# Substitutions in a minibinder against chloramphenicol acetyltransferase

Our target is chloramphenicol acetyltransferase: MKEFDVENWNRNAQYQFFKTYEDPFFNITANLDITNLYKYCKQNDFSFSLACLYISLKCANEITEFKLRLKNDKVYVFETVNIGSTVLNDDFTFSFCDFEFQKTMAEFDAKGKIVLENHKNGIVFNAQEDQLGIIHCSTIPWVSFTGFKHARKGDEGLQGIPKLVFGKIFTENEEKRIPFSVEVHHALMDGYHVGLLYDKMQKFIDELV

We start from this 69-residue minibinder: SMTVAQRRSWYINEMFRLTDRLWDARADGGEDGEAEAERLRRELFELMEDFRDYSLENGDELGLAYLAQ

Modelled complex:
């Protein structure tokens, strides 16, 4: 990671305003049309779960603000972030299952299946302390939620790691849709950037052939 | 034998695999797809209860934290 130039950032004023908030997170929850994604995964024998992770990860890597993190009163930017689940305790972050960014969905699927096979066999990737170059993603596959709020313990998430959630697939107007929740630190981005993530993901899905 | 951390990793992987199958069954749809999805949902909840019981038995606060999110 590399220190980010806050002084010349067009969001410097917003950053200074929001960085002192006790609760600086905001959430946008909306649906994605995954009809074409599901068809594409079936045609290529790709995991739908890994495809959802990949699309969110790929699109987030195209938006600088999703790669910004707060540490020691400074802003850092990552060239590339990965995706997985982690739990923050008082002094550091633990990772449970991480998937590295790949240039293509096919590579992400193949390597992701190896990661899962290793975990199935009890190969442990215990806590990667100070891992900030990650996006957290979880699932609630039994609820077609229309809103979401993460419970947070103490200072959890103040380093600006985005939290994503996918919900229960449902059918509406013959289209397959999935709820998608995005919860982010307002010092690092605005609703515009979250909207850009949704637009990029939907465009990527719609262009799969 | 697995350590507590290795078993936690195994549970998380199995939850991921069941979730993937559950989504696939719901996306397939129809009476057969919804029946399979309901079976997989029950299996997932049973796995989560087993993971919780294991975590409590072994004092694994990280396992409990994972299940709480």
């Amino acid at each position: 990671m590399k220190e980010f130039d806050v002084e010349n950032w067009n969001r410097n004023a917003q950053y200074q305003f929001f960085k002192t908030y006790e609760d600086p997170f905001f959430n946008i929850t909306a649906n994605l049309d995954i009809t074409n994604l599901y068809k594409y995964c079936k045609q290529n024998d790709f995991s739908f779960s890994l495809a959802c992770l990949y699309i969110s990860l790929k699109c987030a890597n195209e938006i600088t603000e999703f790669k910004l993190r707060l540490k020691n009163d400074k802003v850092y930017v990552f060239e590339t972030v990965n995706i997985g689940s982690t739990v923050l305790n008082d002094d550091f972050t633990f990772s449970f299952c991480d998937f590295e960014f790949q240039k293509t969905m096919a590579e992400f699927d193949a390597k992701g299946k190896i990661v899962l096979e290793n975990h199935k066999n009890g190969i442990v990737f215990n806590a990667q302390e100070d891992q900030l170059g990650i996006i957290h993603c979880s699932t609630i596959p039994w609820v077609s939620f229309t809103g979401f709020k993460h419970a947070r313990k103490g200072d959890e998430g103040l380093q600006g790691i985005p939290k994503l959630v996918f919900g229960k697939i449902f059918t509406e107007n013959e289209e397959k849709r999935i709820p998608f929740s995005v919860e982010v630190h307002h010092a690092l981005m605005d609703g515009y950037h979250v909207g850009l993530l949704y637009d990029k993901m939907q465009k990527f899905i719609d262009e799969l052939v | 034998s697995m350590t507590v951390a290795q078993r936690r990793s195994w549970y998380i992987n199995e939850m991921f695999r069941l979730t993937d199958r559950l989504w696939d069954a719901r996306a397939d749809g129809g009476e057969d797809g919804e029946a399979e999805a309901e079976r997989l949902r029950r299996e997932l909840f049973e796995l989560m209860e087993d993971f919780r019981d294991y975590s409590l038995e072994n004092g694994d606060e990280l396992g409990l934290a994972y299940l709480a999110q």

Every structure here is a prediction, and every effect on binding comes from a computed interface score rather than an experiment.

## N13→A

We begin in the binder's first helix with N13→A, and the variant is far superior by the score. The asparagine rests against the target's L116, H119 and K120; alanine gives up L116 and keeps H119 and K120. How can less contact help? Possibly space is tight here, and a methyl group lets the two helices settle together without burying a polar amide. This becomes our working design.

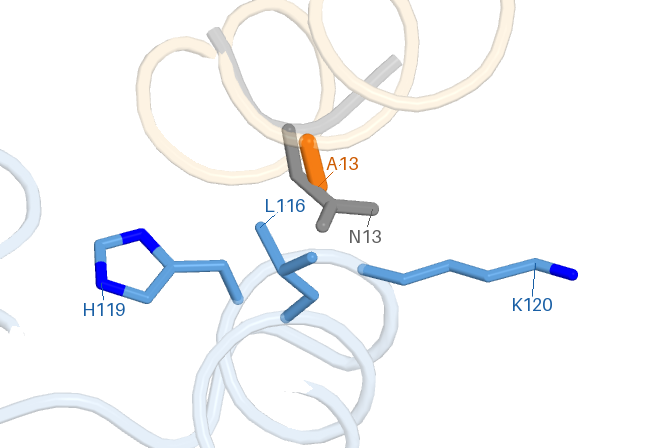
N13→A beside target residues L116, H119 and K120, with the old side chain gray, the new one orange and the target's residues blue. Throughout, dashed lines are the polar contacts of just the one model drawn; some don't hold up in repeat predictions, and the text doesn't count them.

## A27→L

Farther along that helix, A27→L scores about level with the working design. Alanine touches the target's Y38 and K176, and its backbone hydrogen-bonds to K176. Leucine also reaches target F48 and I169 but loses that bond, while binder D28 gains a salt bridge to target K42. The gains and the loss may cancel, and alanine stays.

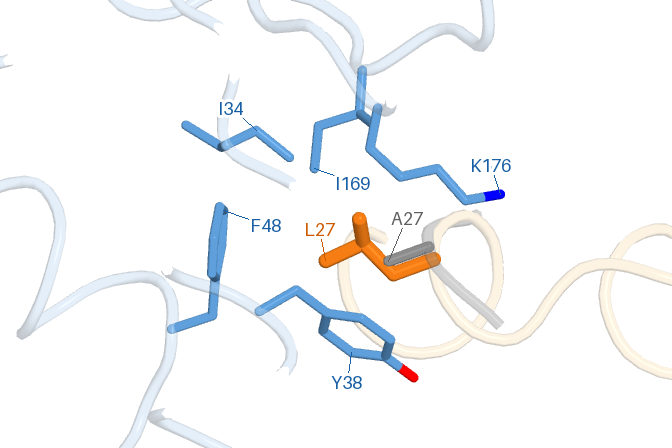
A27→L among target residues Y38, F48, I169 and K176.

## R41→Q

Over in the second helix, R41→Q gives a variant that is superior by the score. Arginine and glutamine both lie against the target's W142, so the contacts don't explain the difference. A shorter, neutral side chain may be easier to accommodate beside that aromatic ring. We carry Q41 forward together with A13.

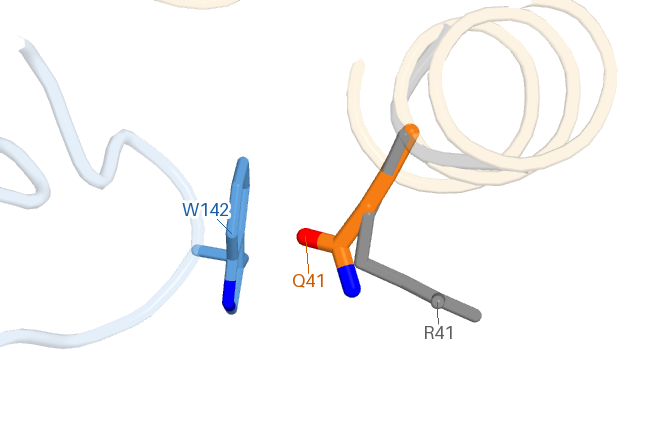
R41→Q next to the target's W142.

## F16→Y

Back in the first helix, F16→Y leaves the score essentially unchanged. Phenylalanine sits in a largely hydrophobic pocket formed by target S49, L50, L53, F99 and L116. Tyrosine keeps F99 and L116 but exchanges the others for C97. The ring seems to shift to accommodate its hydroxyl, with no net benefit, so the working design keeps F16.

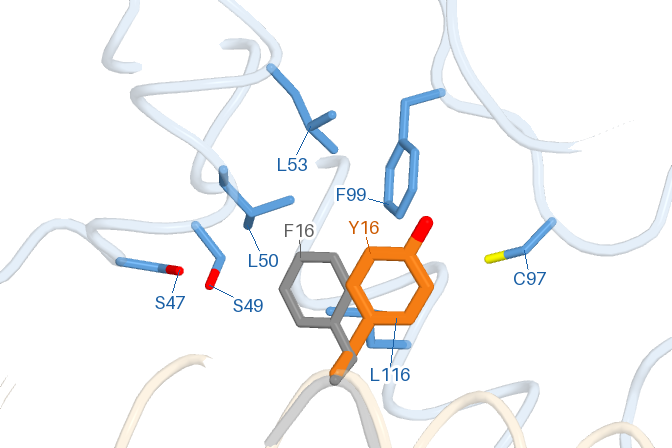
F16→Y with target residues S49, L50, L53, C97, F99 and L116.

## Y66→V

Now take Y66→V, in the third helix. By the score, it is inferior. Valine still touches the target's F96, as tyrosine does, but binder R8 loses its own contact with that residue. The larger ring may help organize the packing around F96, an effect that reaches beyond the substituted position. We keep tyrosine.

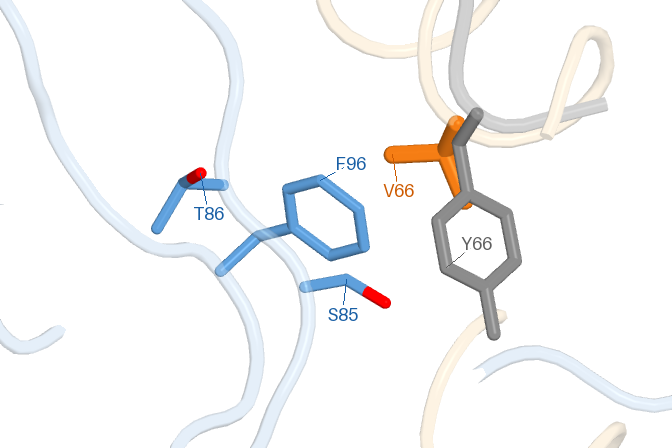
Y66→V near target residues S85, T86 and F96.

## D24→E

With D24→E, in the first helix, we get a variant neither superior nor inferior by the score. Aspartate leans on the target's Y38 and hydrogen-bonds to it through both side chain and backbone. Glutamate, with the same charge and an extra methylene, only grazes Y38. Those bonds apparently contribute little overall. D24 remains in place.

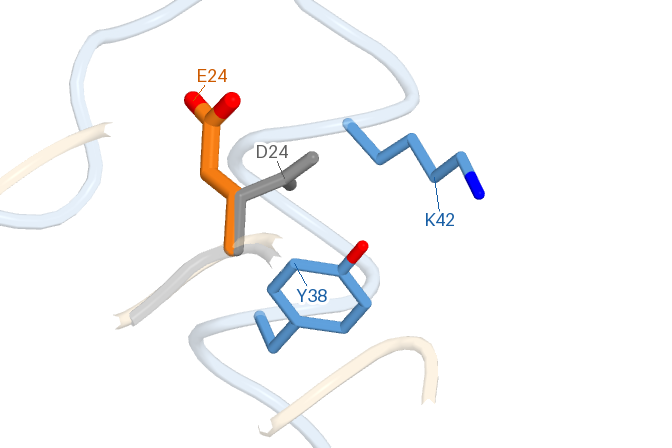
D24→E alongside target residues Y38 and K42.

## T19→Y

The substitution T19→Y, also in the first helix, is far inferior by the score. Threonine meets the target's P141, and tyrosine adds T139. Binder I12 and A27 even gain contacts with target C97 and K176, respectively. But consider the neighbor: binder D20 loses its hydrogen bond to the backbone of target F48 and its packing against S49. The bulky ring probably disturbs that polar anchor. Threonine stays.

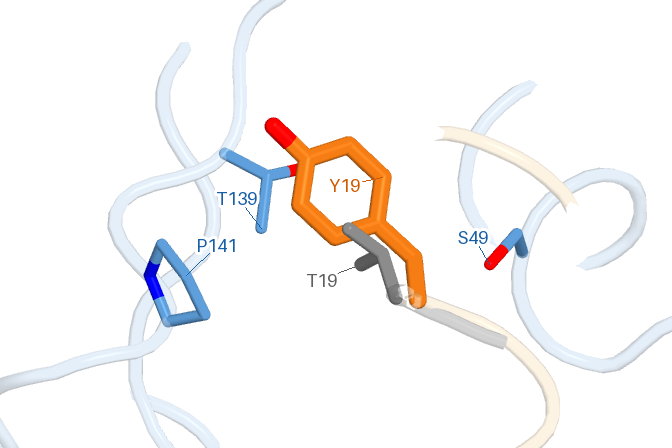
T19→Y with target residues S49, T139 and P141.

## W10→D

Earlier in the same helix we have W10→D, which the score rates far inferior to the working design. Tryptophan lies along the target's K120, and its backbone hydrogen-bonds to the backbone of H119. Aspartate loses both interactions and merely brushes H119; binder A13 also loses touch with K120. You might expect an acid to suit a nearby lysine, but a broad ring against the lysine's hydrocarbon stem appears to matter more. We retain W10.

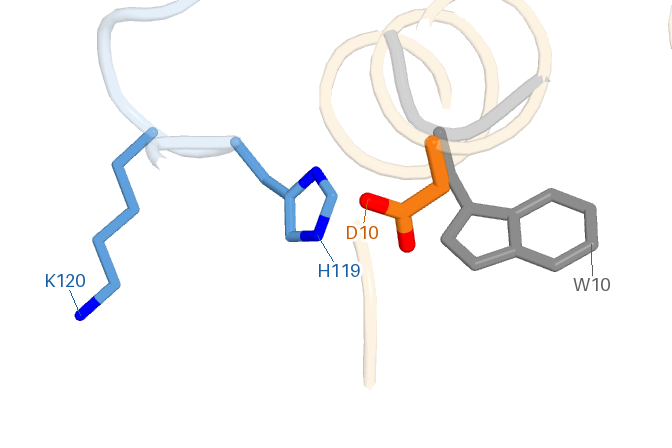
W10→D beside target residues H119 and K120.

## F16→K

We return to binder position 16 with F16→K, and the result is far inferior by the score. Of the target pocket that phenylalanine occupies, lysine touches only L116. Binder T19 and W23 also come away from target P141, although R26 gains a hydrogen bond to its backbone. A flexible, charged chain is presumably a poor match for this greasy hollow, and the variant is set aside.

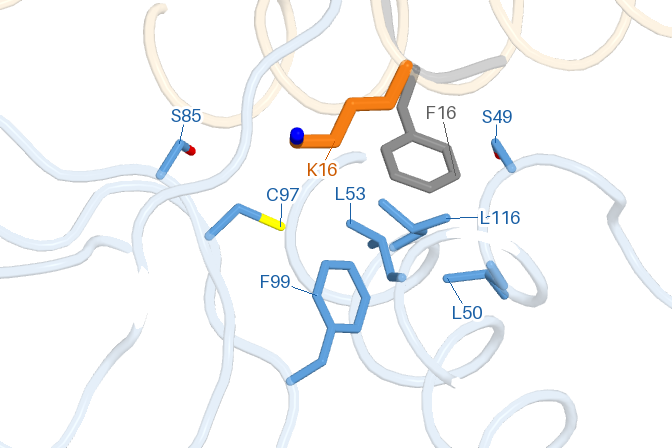
F16→K among target residues S49, L50, L53, F99 and L116.

## F16→I

What about F16→I? This variant is inferior by the score. Isoleucine is hydrophobic, yet it too holds only the target's L116, giving up S49, L50, L53 and F99. Taken together, the substitutions here suggest that the pocket rewards the reach and flat face of an aromatic ring, with a further penalty for charge. Phenylalanine keeps its place.

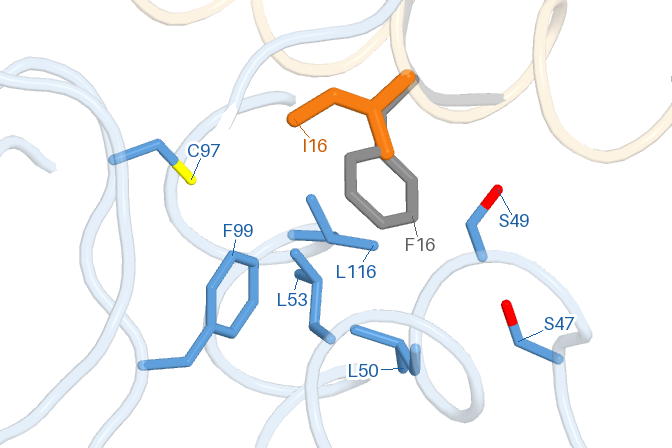
F16→I with target residues S49, L50, L53, F99 and L116.

## A13→L

Next, A13→L enlarges the binder's alanine, and it proves far inferior by the score. Leucine reaches the target's L116 at the expense of H119 and K120. The disturbance spreads along the binder: Q6 stops packing against target G122, and W10 loses both K120 and its backbone bond to H119. Since alanine outranks asparagine and leucine alike, the likely lesson is that this position has little room. We stay with A13.

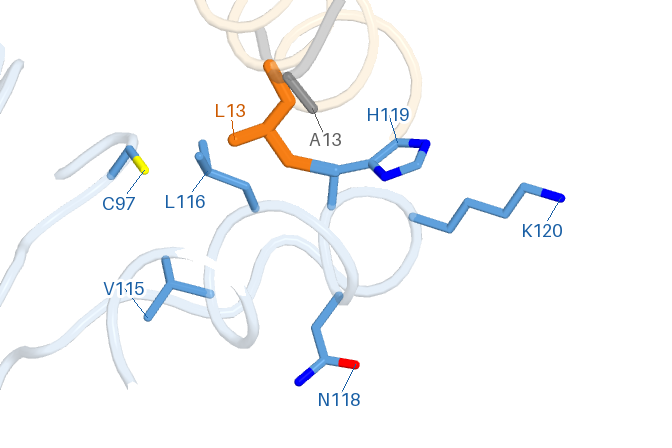
A13→L near target residues L116, H119 and K120.

## T19→S

Removing a methyl group with T19→S makes the binder inferior by the score. Where threonine sits against the target's P141, serine makes only glancing contact with S49, T139 and P141. That methyl probably supplies useful packing on the proline ring. With tyrosine apparently too large and serine too small, the working design holds on to threonine.

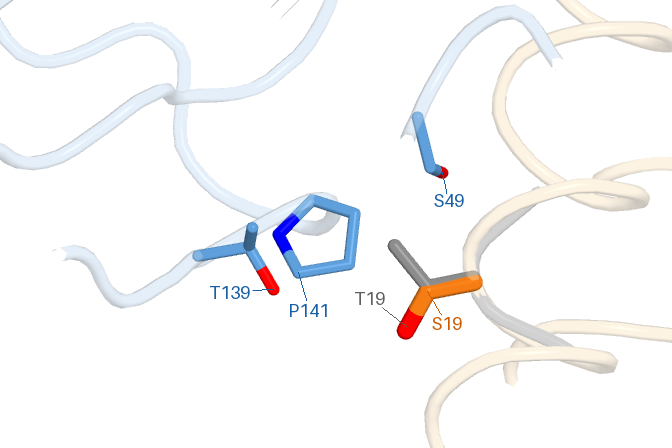
T19→S beside target residues S49, T139 and P141.

## I12→T

For I12→T, in the first helix, the score is far inferior. Both side chains touch the target's F96, and binder Q69 even gains a hydrogen bond to target S85, so the contacts alone don't account for the drop. One possibility is that the smaller, polar threonine covers the phenyl ring less well. Isoleucine is retained.

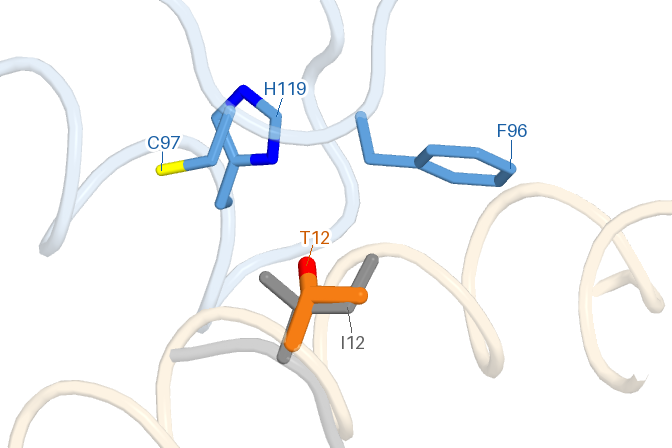
I12→T with target residues F96, C97 and H119.

## R26→Q

Toward the end of the first helix, R26→Q comes out superior by the score. Arginine lies against the target's K168, placing positive charges close together. Glutamine keeps that contact without the charge, touches target I169, and hydrogen-bonds to the backbones of P141 and I169. Binder A27 now reaches I169 as well. Relief of repulsion and the new bonds may both contribute, and Q26 joins the working design.

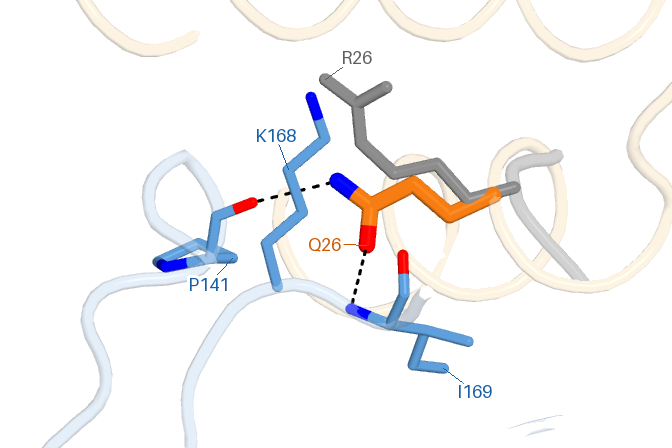
R26→Q among target residues P141, K168 and I169.

## D28→E

Close by, D28→E roughly ties with the working design on the score. Aspartate hydrogen-bonds to the target's Y38, and glutamate does the same. This spot seems able to accommodate either length of acidic side chain, and we continue with D28.

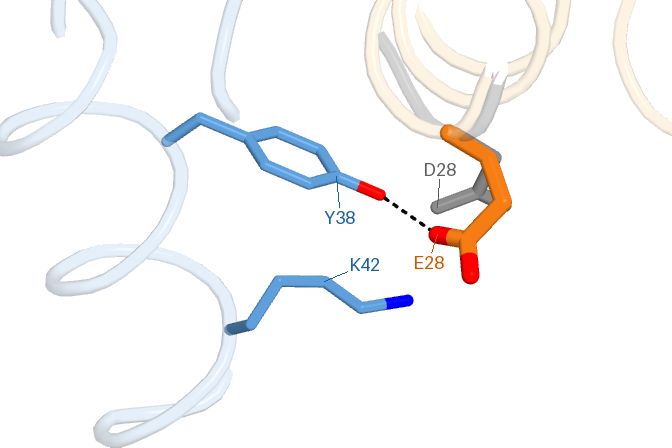
D28→E next to target residues Y38 and K42.

## S9→T

The substitution S9→T, early in the first helix, makes no appreciable difference to the score. Serine touches the target's H119. Threonine keeps that contact, hydrogen-bonds to the H119 backbone and also reaches target V124. Why these additions bring no predicted gain is unclear from the contacts, and serine stays.

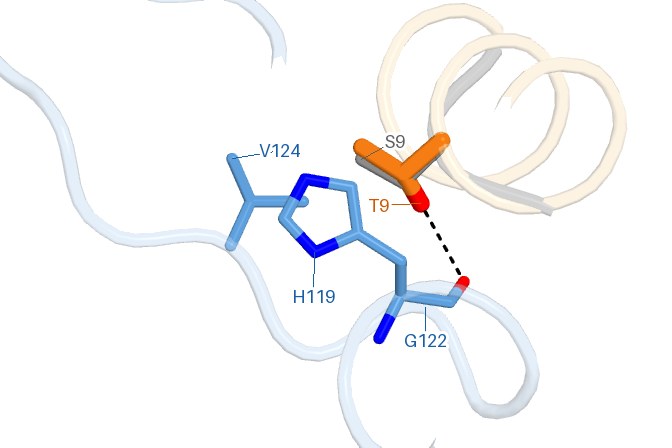
S9→T beside target residues H119, G122 and V124.

## N13→A, R26→Q and R41→Q together

The best design of the series carries these three substitutions and is far superior to the start by the score. Its interface is predicted with confidence.

Here is its sequence: SMTVAQRRSWYIAEMFRLTDRLWDAQADGGEDGEAEAERLQRELFELMEDFRDYSLENGDELGLAYLAQ

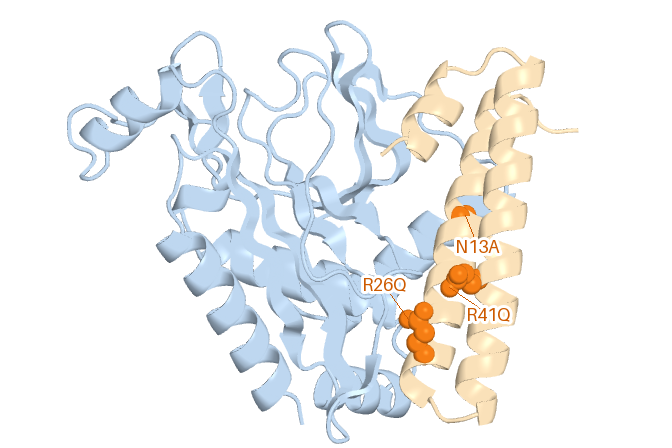
The whole final complex, with the target pale blue, the binder pale orange and the side chains from N13→A, R26→Q and R41→Q as orange spheres.

So what does this target want? In the models, the binder's first helix carries most of the interface. The predictions favor an aromatic ring at position 16, against target F99 and L116; tryptophan at 10, along target K120; and hydrophobic isoleucine at 12, on target F96, where the third helix's Y66 also sits. They favor a small alanine at 13, a medium-sized threonine at 19, and neutral glutamine over arginine at 26 and 41.

Binder D20 hydrogen-bonds to the target's S47–S49 stretch, binder W23 nestles among target residues including F48, P141 and F166, and binder L44, F45 and M48 gather around target W142. None of these is substituted here, so we infer their importance from the structures alone. The substitutions at binder positions 9, 24, 27 and 28 are tolerated without benefit.

The predictions argue against bulk at 13, a large ring or a trimmed side chain at 19, smaller polar residues at 10 and 12, loss of the ring at 16 or 66, and positive charge beside the target's K168. Above all, they favor side chains that fit their own space while leaving their neighbors' contacts intact.